Substitutions in a minibinder against a Chloroflexota response regulator

The target was a response regulator transcription factor from Chloroflexota, or possibly one domain of it: MRQIKEALPETAVVMLTVRDDDDKLFEALKNGAQGYLLKEIRSQDMLAMLRGVMRGEAALSPALAGRVLTEFRRLSRRGFVKADDDCGLTEREQQVLLKVSEGATDKEIAESLTISLNTVKTHIRNILSKLQVSSRREAAKVAKSKGLV

The starting design was a 74-residue minibinder: DFYMVLYAFRLARQIRREEPGATVEVDVFVDDGRTIVRIRVTYPDGTVTDYIFVPVPPDDDGIFFVIIQRYRAN

Here is the predicted structure of the unmutated complex.
């Protein structure tokens, strides 16, 4: 994808998928995709968006654009937080905390990270301990206020 | 592959409906076991827009790319 865009300047790439998956969305955009559309989009709306891409517009629904903006703000907050201010969370614990802050269930986290449900519960327990909070809701609030996510 | 091809044909039909002065050609290729669909739209001024549908082989999650290229042809 990135190679195609670099070799042909009048070229744009848009991903279409049945999946509503943040990781795939962000990966596609990081690799230079000009848009990310779900396949249930009507062909008239899709054509309008593809035409806009050739004018330099992004092919993203407003809902997906909102998720991209949320991710951008999260990355900006992480850039202002020192490494030693991460409350001692491991890399995996940080990944789990991010999903918790997005409202994911334990089962959704396990599926997303390809780990067992029991492993997710252990990570959450360790996160609560390290953040010195007693609930998942409090962990999400602390993570956002401290820029950990 | 099958889902991508149906999507491509629906898009080609929409293009023909919206741009009756353009010539719309749909070509289906098989390349290394993958189906690739190209919609080639040629306008009266000689401008060509290609919409190329390419499946994502290592991860068959129903994901494909649409590569859009614009150029001038004979």
């Amino acid at each position: 994808m990135r190679q195609i865009k670099e070799a042909l300047p009048e070229t744009a790439v848009v991903m279409l998928t049945v999946r509503d998956d943040d990781d795939k969305l962000f990966e596609a955009l990081k690799n230079g995709a000009q848009g990310y559309l779900l396949k249930e989009i009507r062909s008239q709306d899709m054509l309008a968006m593809l035409r806009g891409v050739m004018r330099g517009e992004a092919a993203l629904s407003p809902a997906l654009a909102g998720r991209v903006l949320t991710e951008f703000r999260r990355l900006s907050r992480r850039g202002f937080v020192k490494a030693d201010d991460d409350c001692g969370l491991t890399e995996r614990e940080q990944q789990v905390l991010l999903k918790v802050s997005e409202g994911a269930t334990d089962k959704e986290i396990a599926e997303s990270l390809t780990i067992s449900l029991n492993t997710v519960k252990t990570h959450i327990r360790n996160i609560l301990s390290k953040l010195q909070v007693s609930s998942r809701r409090e962990a999400a609030k602390v993570a956002k206020s401290k820029g950990l996510v | 592959d099958f889902y991508m091809v149906l999507y491509a044909f629906r898009l080609a039909r929409q293009i023909r409906r919206e741009e009756p002065g353009a010539t719309v050609e749909v070509d289906v290729f098989v390349d290394d076991g993958r189906t690739i669909v190209r919609i080639r739209v040629t306008y009266p001024d000689g401008t060509v827009t290609d919409y190329i549908f390419v499946p994502v082989p290592p991860d068959d999650d129903g994901i494909f790319f649409v590569i859009i290229q614009r150029y001038r042809a004979n």

All structures and binding outcomes here were predicted, with no affinity measurements to support them.

The site had two parts. The binder's fourth strand paired with a target strand through backbone hydrogen bonds to target Glu10, Ala12, Val14 and Leu16. Alongside, the binder's first helix lay against a target helix carrying Ser43, Gln44, Met46, Leu47 and Arg51, and reached Lys39 in a target loop. Each mutant was made from, and compared with, the best design so far, called the template.

1. D61H and I67V together left the design about as likely to bind, by the model. In a binder loop, Asp61 had only grazed target Val18, and histidine found no lasting contact. On the fourth strand, Ile67 had rested against target Ile4, whereas the shorter valine merely brushed target Thr11, Ala12 and Val13. Neither original contact seemed essential, and the starting design remained the template.

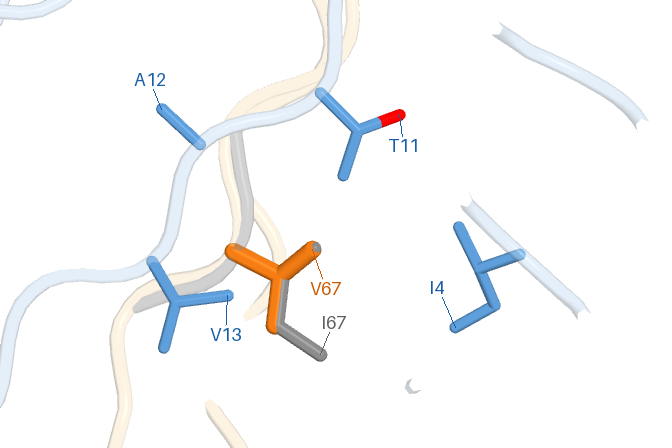
I67V is shown with target Ile4, Thr11, Ala12 and Val13, with the old side chain in gray, the new one in orange and target residues in blue. Only one of the repeated predictions is pictured each time, with dashes for its possible hydrogen bonds; the discussion ignores those that don't recur across predictions.

2. F64L made binding more likely in the model. This fourth-strand position kept its backbone hydrogen bond and packing with target Leu16 but gave up target Lys39, while binder Val66 gained contact with target Met46. The smaller, more flexible leucine may have fitted beside the paired strands more easily than a rigid ring. This mutant became the template.

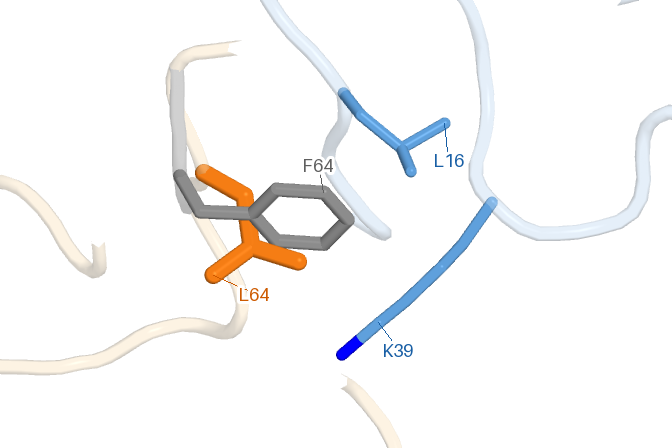
F64L is shown with target Leu16 and Lys39.

3. With R34Y, the predicted likelihood of binding was essentially unchanged. Neither arginine nor tyrosine at this position on the binder's second strand held a contact with the target, so exchanging a charge for an aromatic ring presumably had little to act on. Arg34 was retained.

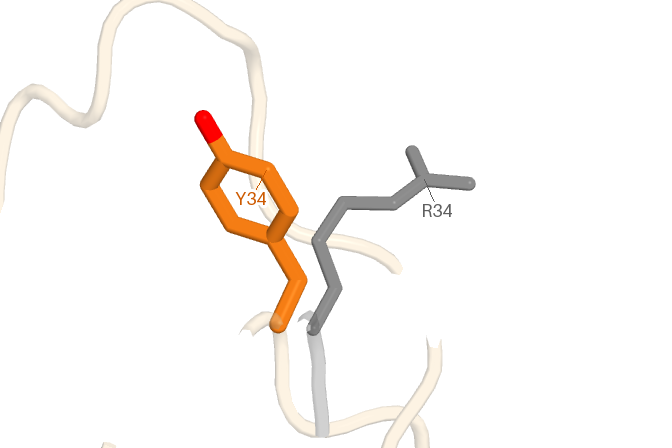
R34Y is shown, with no target residue near enough to draw.

4. The pair E18S and Y71F was judged by the model neither more nor less likely to bind. On the binder's first helix, Glu18 had formed a salt bridge with target Arg51, and serine offered a hydrogen bond instead. Neighbouring binder Glu19 gained packing against the same arginine, which may have compensated. Binder position 71 had no steady partner with either ring. The template stood.

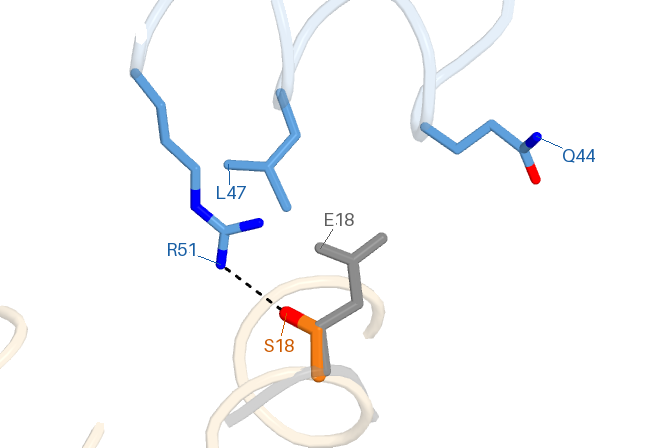
E18S is shown with target Gln44, Leu47 and Arg51.

5. Combining Q14L, L64K and Y71H gave a mutant about as likely to bind as the template, by the model. Leucine at helix position 14 covered target Ser43, Gln44 and Leu47 as glutamine had. Binder Lys64 kept the backbone bond to target Leu16 but lost the packing, while binder His71 picked up target Pro9. Gains and losses may have cancelled, and none of the three was kept.

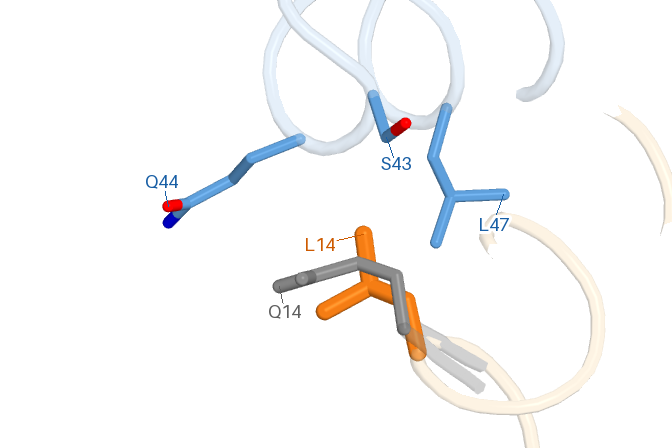
Q14L is shown with target Ser43, Gln44 and Leu47.

6. I15M made no clear difference to the modelled chance of binding. Methionine lay against target Leu47 as isoleucine had, suggesting that either hydrophobic side chain served at this helix position. Elsewhere, target Met46 gained contact with binder Leu11 and lost it with binder Phe53 and Val66. The template kept Ile15.

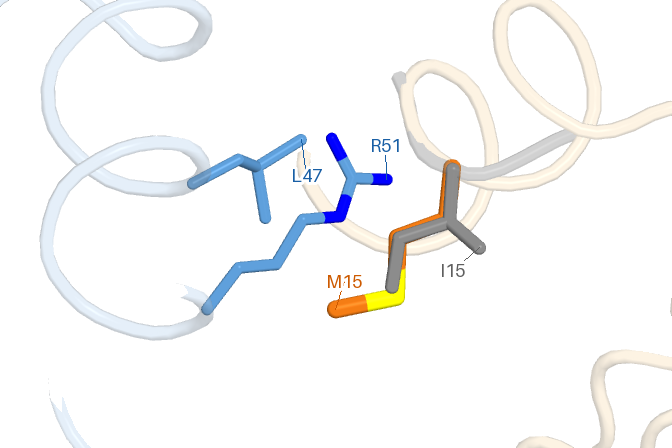
I15M is shown with target Leu47 and Arg51.

7. After E18D, binding was predicted to be about as likely as before. Aspartate, although a methylene group shorter than glutamate, still formed the salt bridge with target Arg51. The long, flexible arginine could probably accommodate partners of different reach. The substitution was not carried forward.

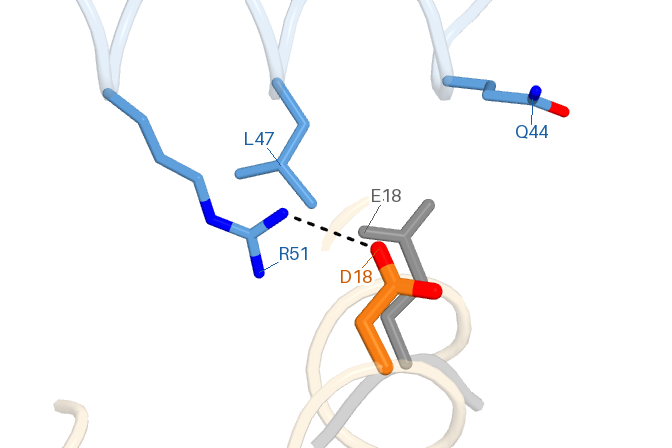
E18D is shown with target Gln44, Leu47 and Arg51.

8. V66I with V68I produced a design more likely to bind, by the model. Both fourth-strand positions kept their backbone hydrogen bonds. The larger Ile66 held on to target Leu50 and exchanged target Met46 for Leu16, while the smaller Val68 kept target Met54 but released target Leu50 and Val53. Binder Gly62 also gained a backbone hydrogen bond to target Lys39. Both residue types are β-branched and suit a strand, so the benefit plausibly came from redistributing bulk, though neither substitution was tested alone. Both entered the template.

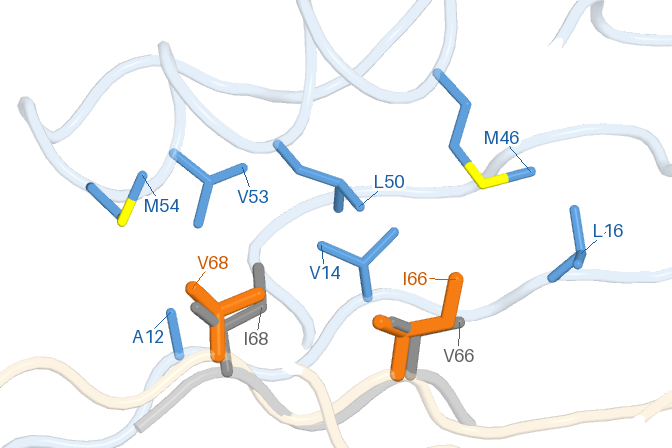
V66I and V68I are shown with target residues including Leu16, Met46, Leu50, Val53 and Met54.

9. The model found the I63E mutant more likely to bind. At the start of the fourth strand, isoleucine had leaned on target Met15 and Thr17. Glutamate gave up the methionine but stayed against target Thr17, hydrogen-bonded to it and formed a salt bridge with target Lys24. A carboxylate appeared to match this polar, positively charged patch better than a hydrocarbon did, and Glu63 was adopted.

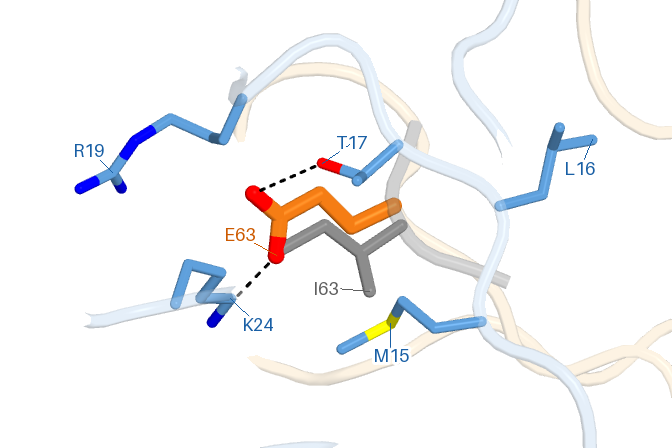
I63E is shown with target Met15, Leu16, Thr17, Arg19 and Lys24.

10. Q14L, Y51S and Q69N together made predicted binding less likely. Binder Leu14 lacked glutamine's hydrogen bond to target Ser43 and its contact with target Leu47. On the third strand, Ser51 scarcely reached target Leu50, which tyrosine had covered, and on the fourth, Asn69 only skimmed target Thr11, where glutamine had packed. Binder Tyr7 also lost target Leu16 and Lys39. Shorter side chains may have loosened the interface, but no single substitution could be blamed. All were discarded.

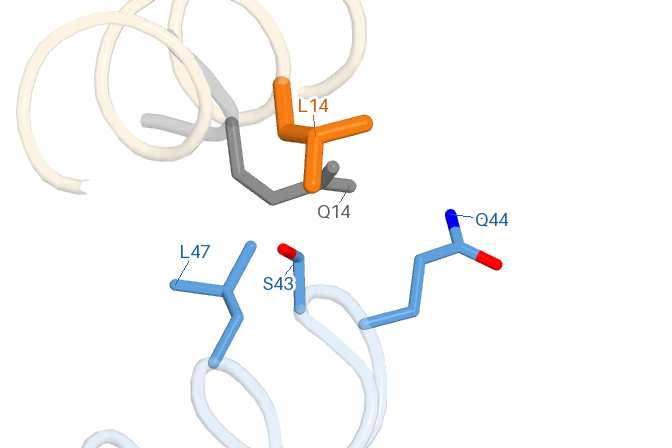
Q14L is shown beside target Ser43, Gln44 and Leu47.

11. The mutant carrying R10Y and I15E was less likely to bind, according to the model. Both helix positions made new contacts: Tyr10 settled against target Ser43, which arginine had hardly reached, and Glu15 formed a salt bridge with target Arg51. However, the packing of binder Ile15 on target Leu47 disappeared, and binder Tyr7 again lost target Leu16 and Lys39. A charge beside a hydrophobic patch may have cost more than the salt bridge returned. The template was unchanged.

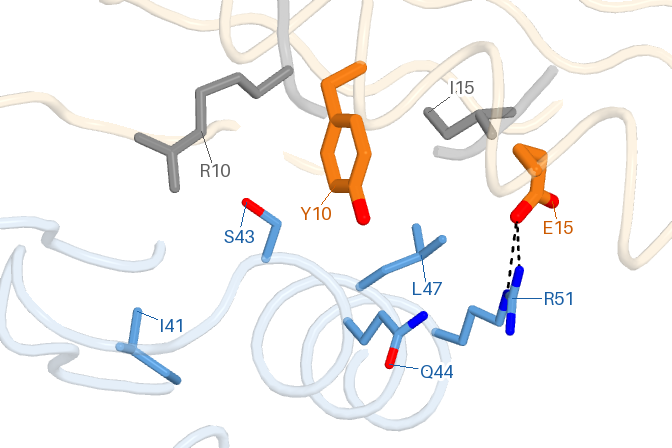
R10Y and I15E are shown with target Ile41, Ser43, Gln44, Leu47 and Arg51.

12. Y7N, G62E and F65Y jointly raised the modelled likelihood of binding. On the helix, Asn7 kept none of tyrosine's contacts with target Leu16 and Lys39, but binder Tyr3 took over the packing and hydrogen bond at that lysine. In the loop, Glu62 traded glycine's bond to target Lys39 for packing and a backbone-to-backbone hydrogen bond with target Val18. Binder Tyr65 covered target Val13 and Met15 as phenylalanine had, and binder Glu63 lost its hydrogen bond to target Thr17. Longer strand pairing was a plausible source of the gain, although it was not isolated. All three passed into the template.

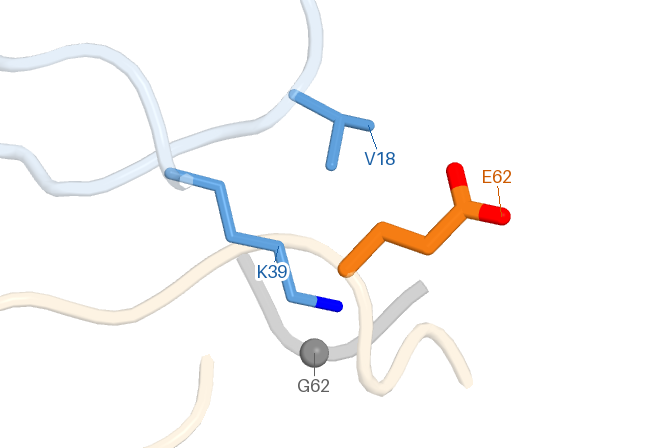
G62E is shown with target Val18 and Lys39.

13. R34Y, made on this newer template, left binding no more or less likely in the model. The second-strand position still had no stable contact with the target, whichever side chain it carried, and arginine stayed.

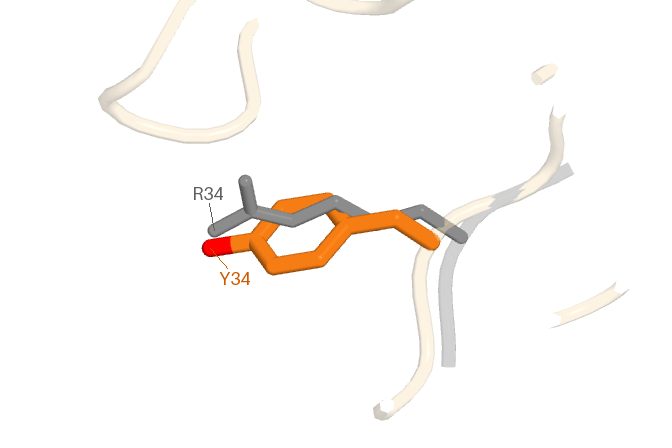
R34Y is shown without target residues, as none lay close enough.

14. For E62D, the computed chance of binding stayed about level. Aspartate preserved the packing and backbone pairing with target Val18 and added a backbone hydrogen bond to target Thr17. This suggested that the loop's main-chain placement mattered more than the length of its acidic side chain. The template kept Glu62.

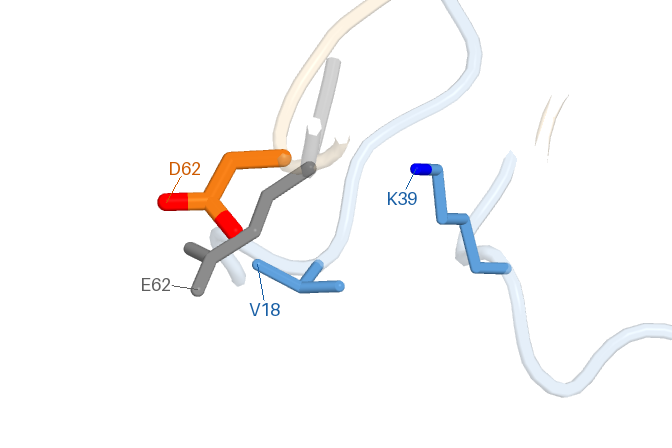
E62D is shown with target Val18 and Lys39.

15. I66V and V68I, which restored the starting residues, left the design less likely to bind, by the model. Binder Val66 kept its backbone bond but lost its packing against target Leu16 and Leu50, while binder Ile68 reached target Leu50 as well as Met54. The hydrogen bond from binder Tyr3 to target Lys39 and the salt bridge from binder Arg72 to target Glu10 also vanished. As in mutant 8, bulk seemed more useful at position 66 than at 68. The reversal was dropped.

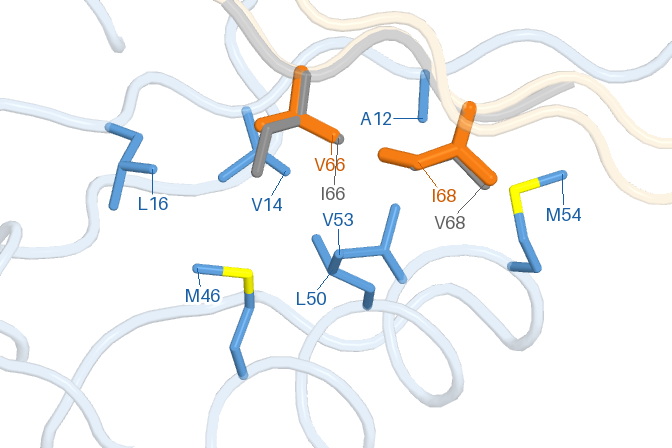
I66V and V68I are shown with target residues including Val14, Leu16, Leu50 and Met54.

16. With Y3F, the model made binding more likely. Removing the hydroxyl from this helix residue ended its hydrogen bond to the backbone of target Lys39, but the ring still lay against that lysine. Further along the helix, binder Asn7, Leu11 and Glu18 gained contacts with target Leu16, Leu50 and Leu47, respectively. Release of the hydrogen bond may have let the helix settle more closely. Phe3 joined the template.

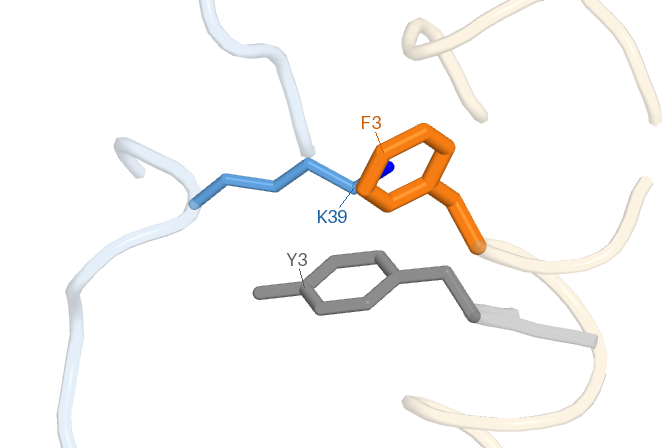
Y3F is shown with target Lys39.

17. L64F lowered the predicted likelihood of binding. Phenylalanine made the same backbone bond and packing with target Leu16 as leucine, so its own contacts did not explain the result. Binder Asn7 and Ile66, however, both lost touch with target Leu16, suggesting that the ring crowded its neighbours. This agreed with mutant 2, and Leu64 was retained.

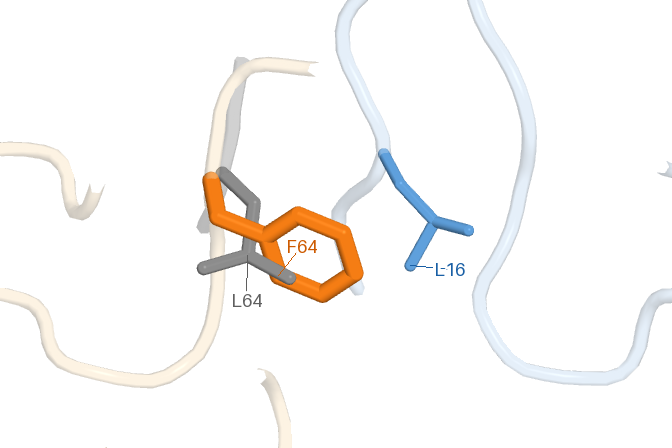
L64F is shown with target Leu16.

The best design overall was mutant 16, which carried Y3F, Y7N, G62E, I63E, F64L, F65Y, V66I and V68I. By the model it was far more likely to bind than the starting design, and its interface was predicted with confidence.

Its sequence was: DFFMVLNAFRLARQIRREEPGATVEVDVFVDDGRTIVRIRVTYPDGTVTDYIFVPVPPDDDEELYIIVQRYRAN

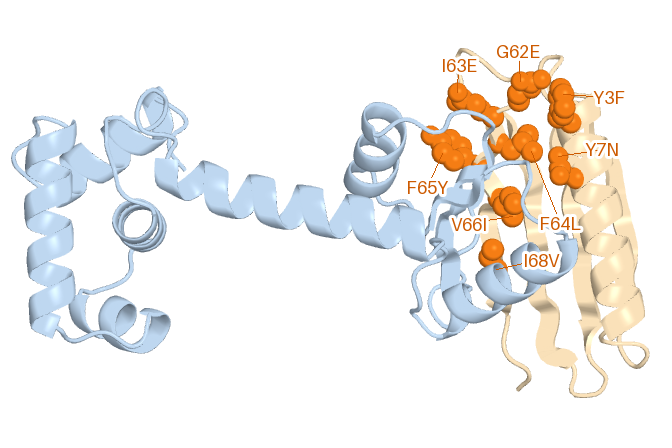
The final complex is shown with the target in pale blue, the binder in pale orange and side chains that differ from the start as orange spheres.

Overall, the predictions favored a binder whose backbone paired with the target from Glu10 to Val18, through binder positions 62, 64, 66, 68 and 70. They preferred aliphatic side chains of particular sizes along that strand, with Leu64, Ile66 and Val68 covering target Leu16, Leu50 and Met54. Complementary charges lay at the ends: binder Glu63, beneficial as a single substitution, met target Arg19 and Lys24, while binder Arg70 and Arg72, never varied, met target Glu10.

On the helix, the predictions favored phenylalanine over tyrosine at position 3, against target Lys39. The best design also kept hydrophobic Leu11 and Ile15 on target Leu47, Gln14 bonded to target Ser43, and third-strand Tyr51 on target Leu50. Binder position 18, facing target Arg51, tolerated shorter polar residues. The model disfavored phenylalanine at position 64 and a shift of bulk from 66 to 68. With less certainty, because these were tested only in combinations, it also disfavored a charge at position 15 and shorter side chains at 51 and 69.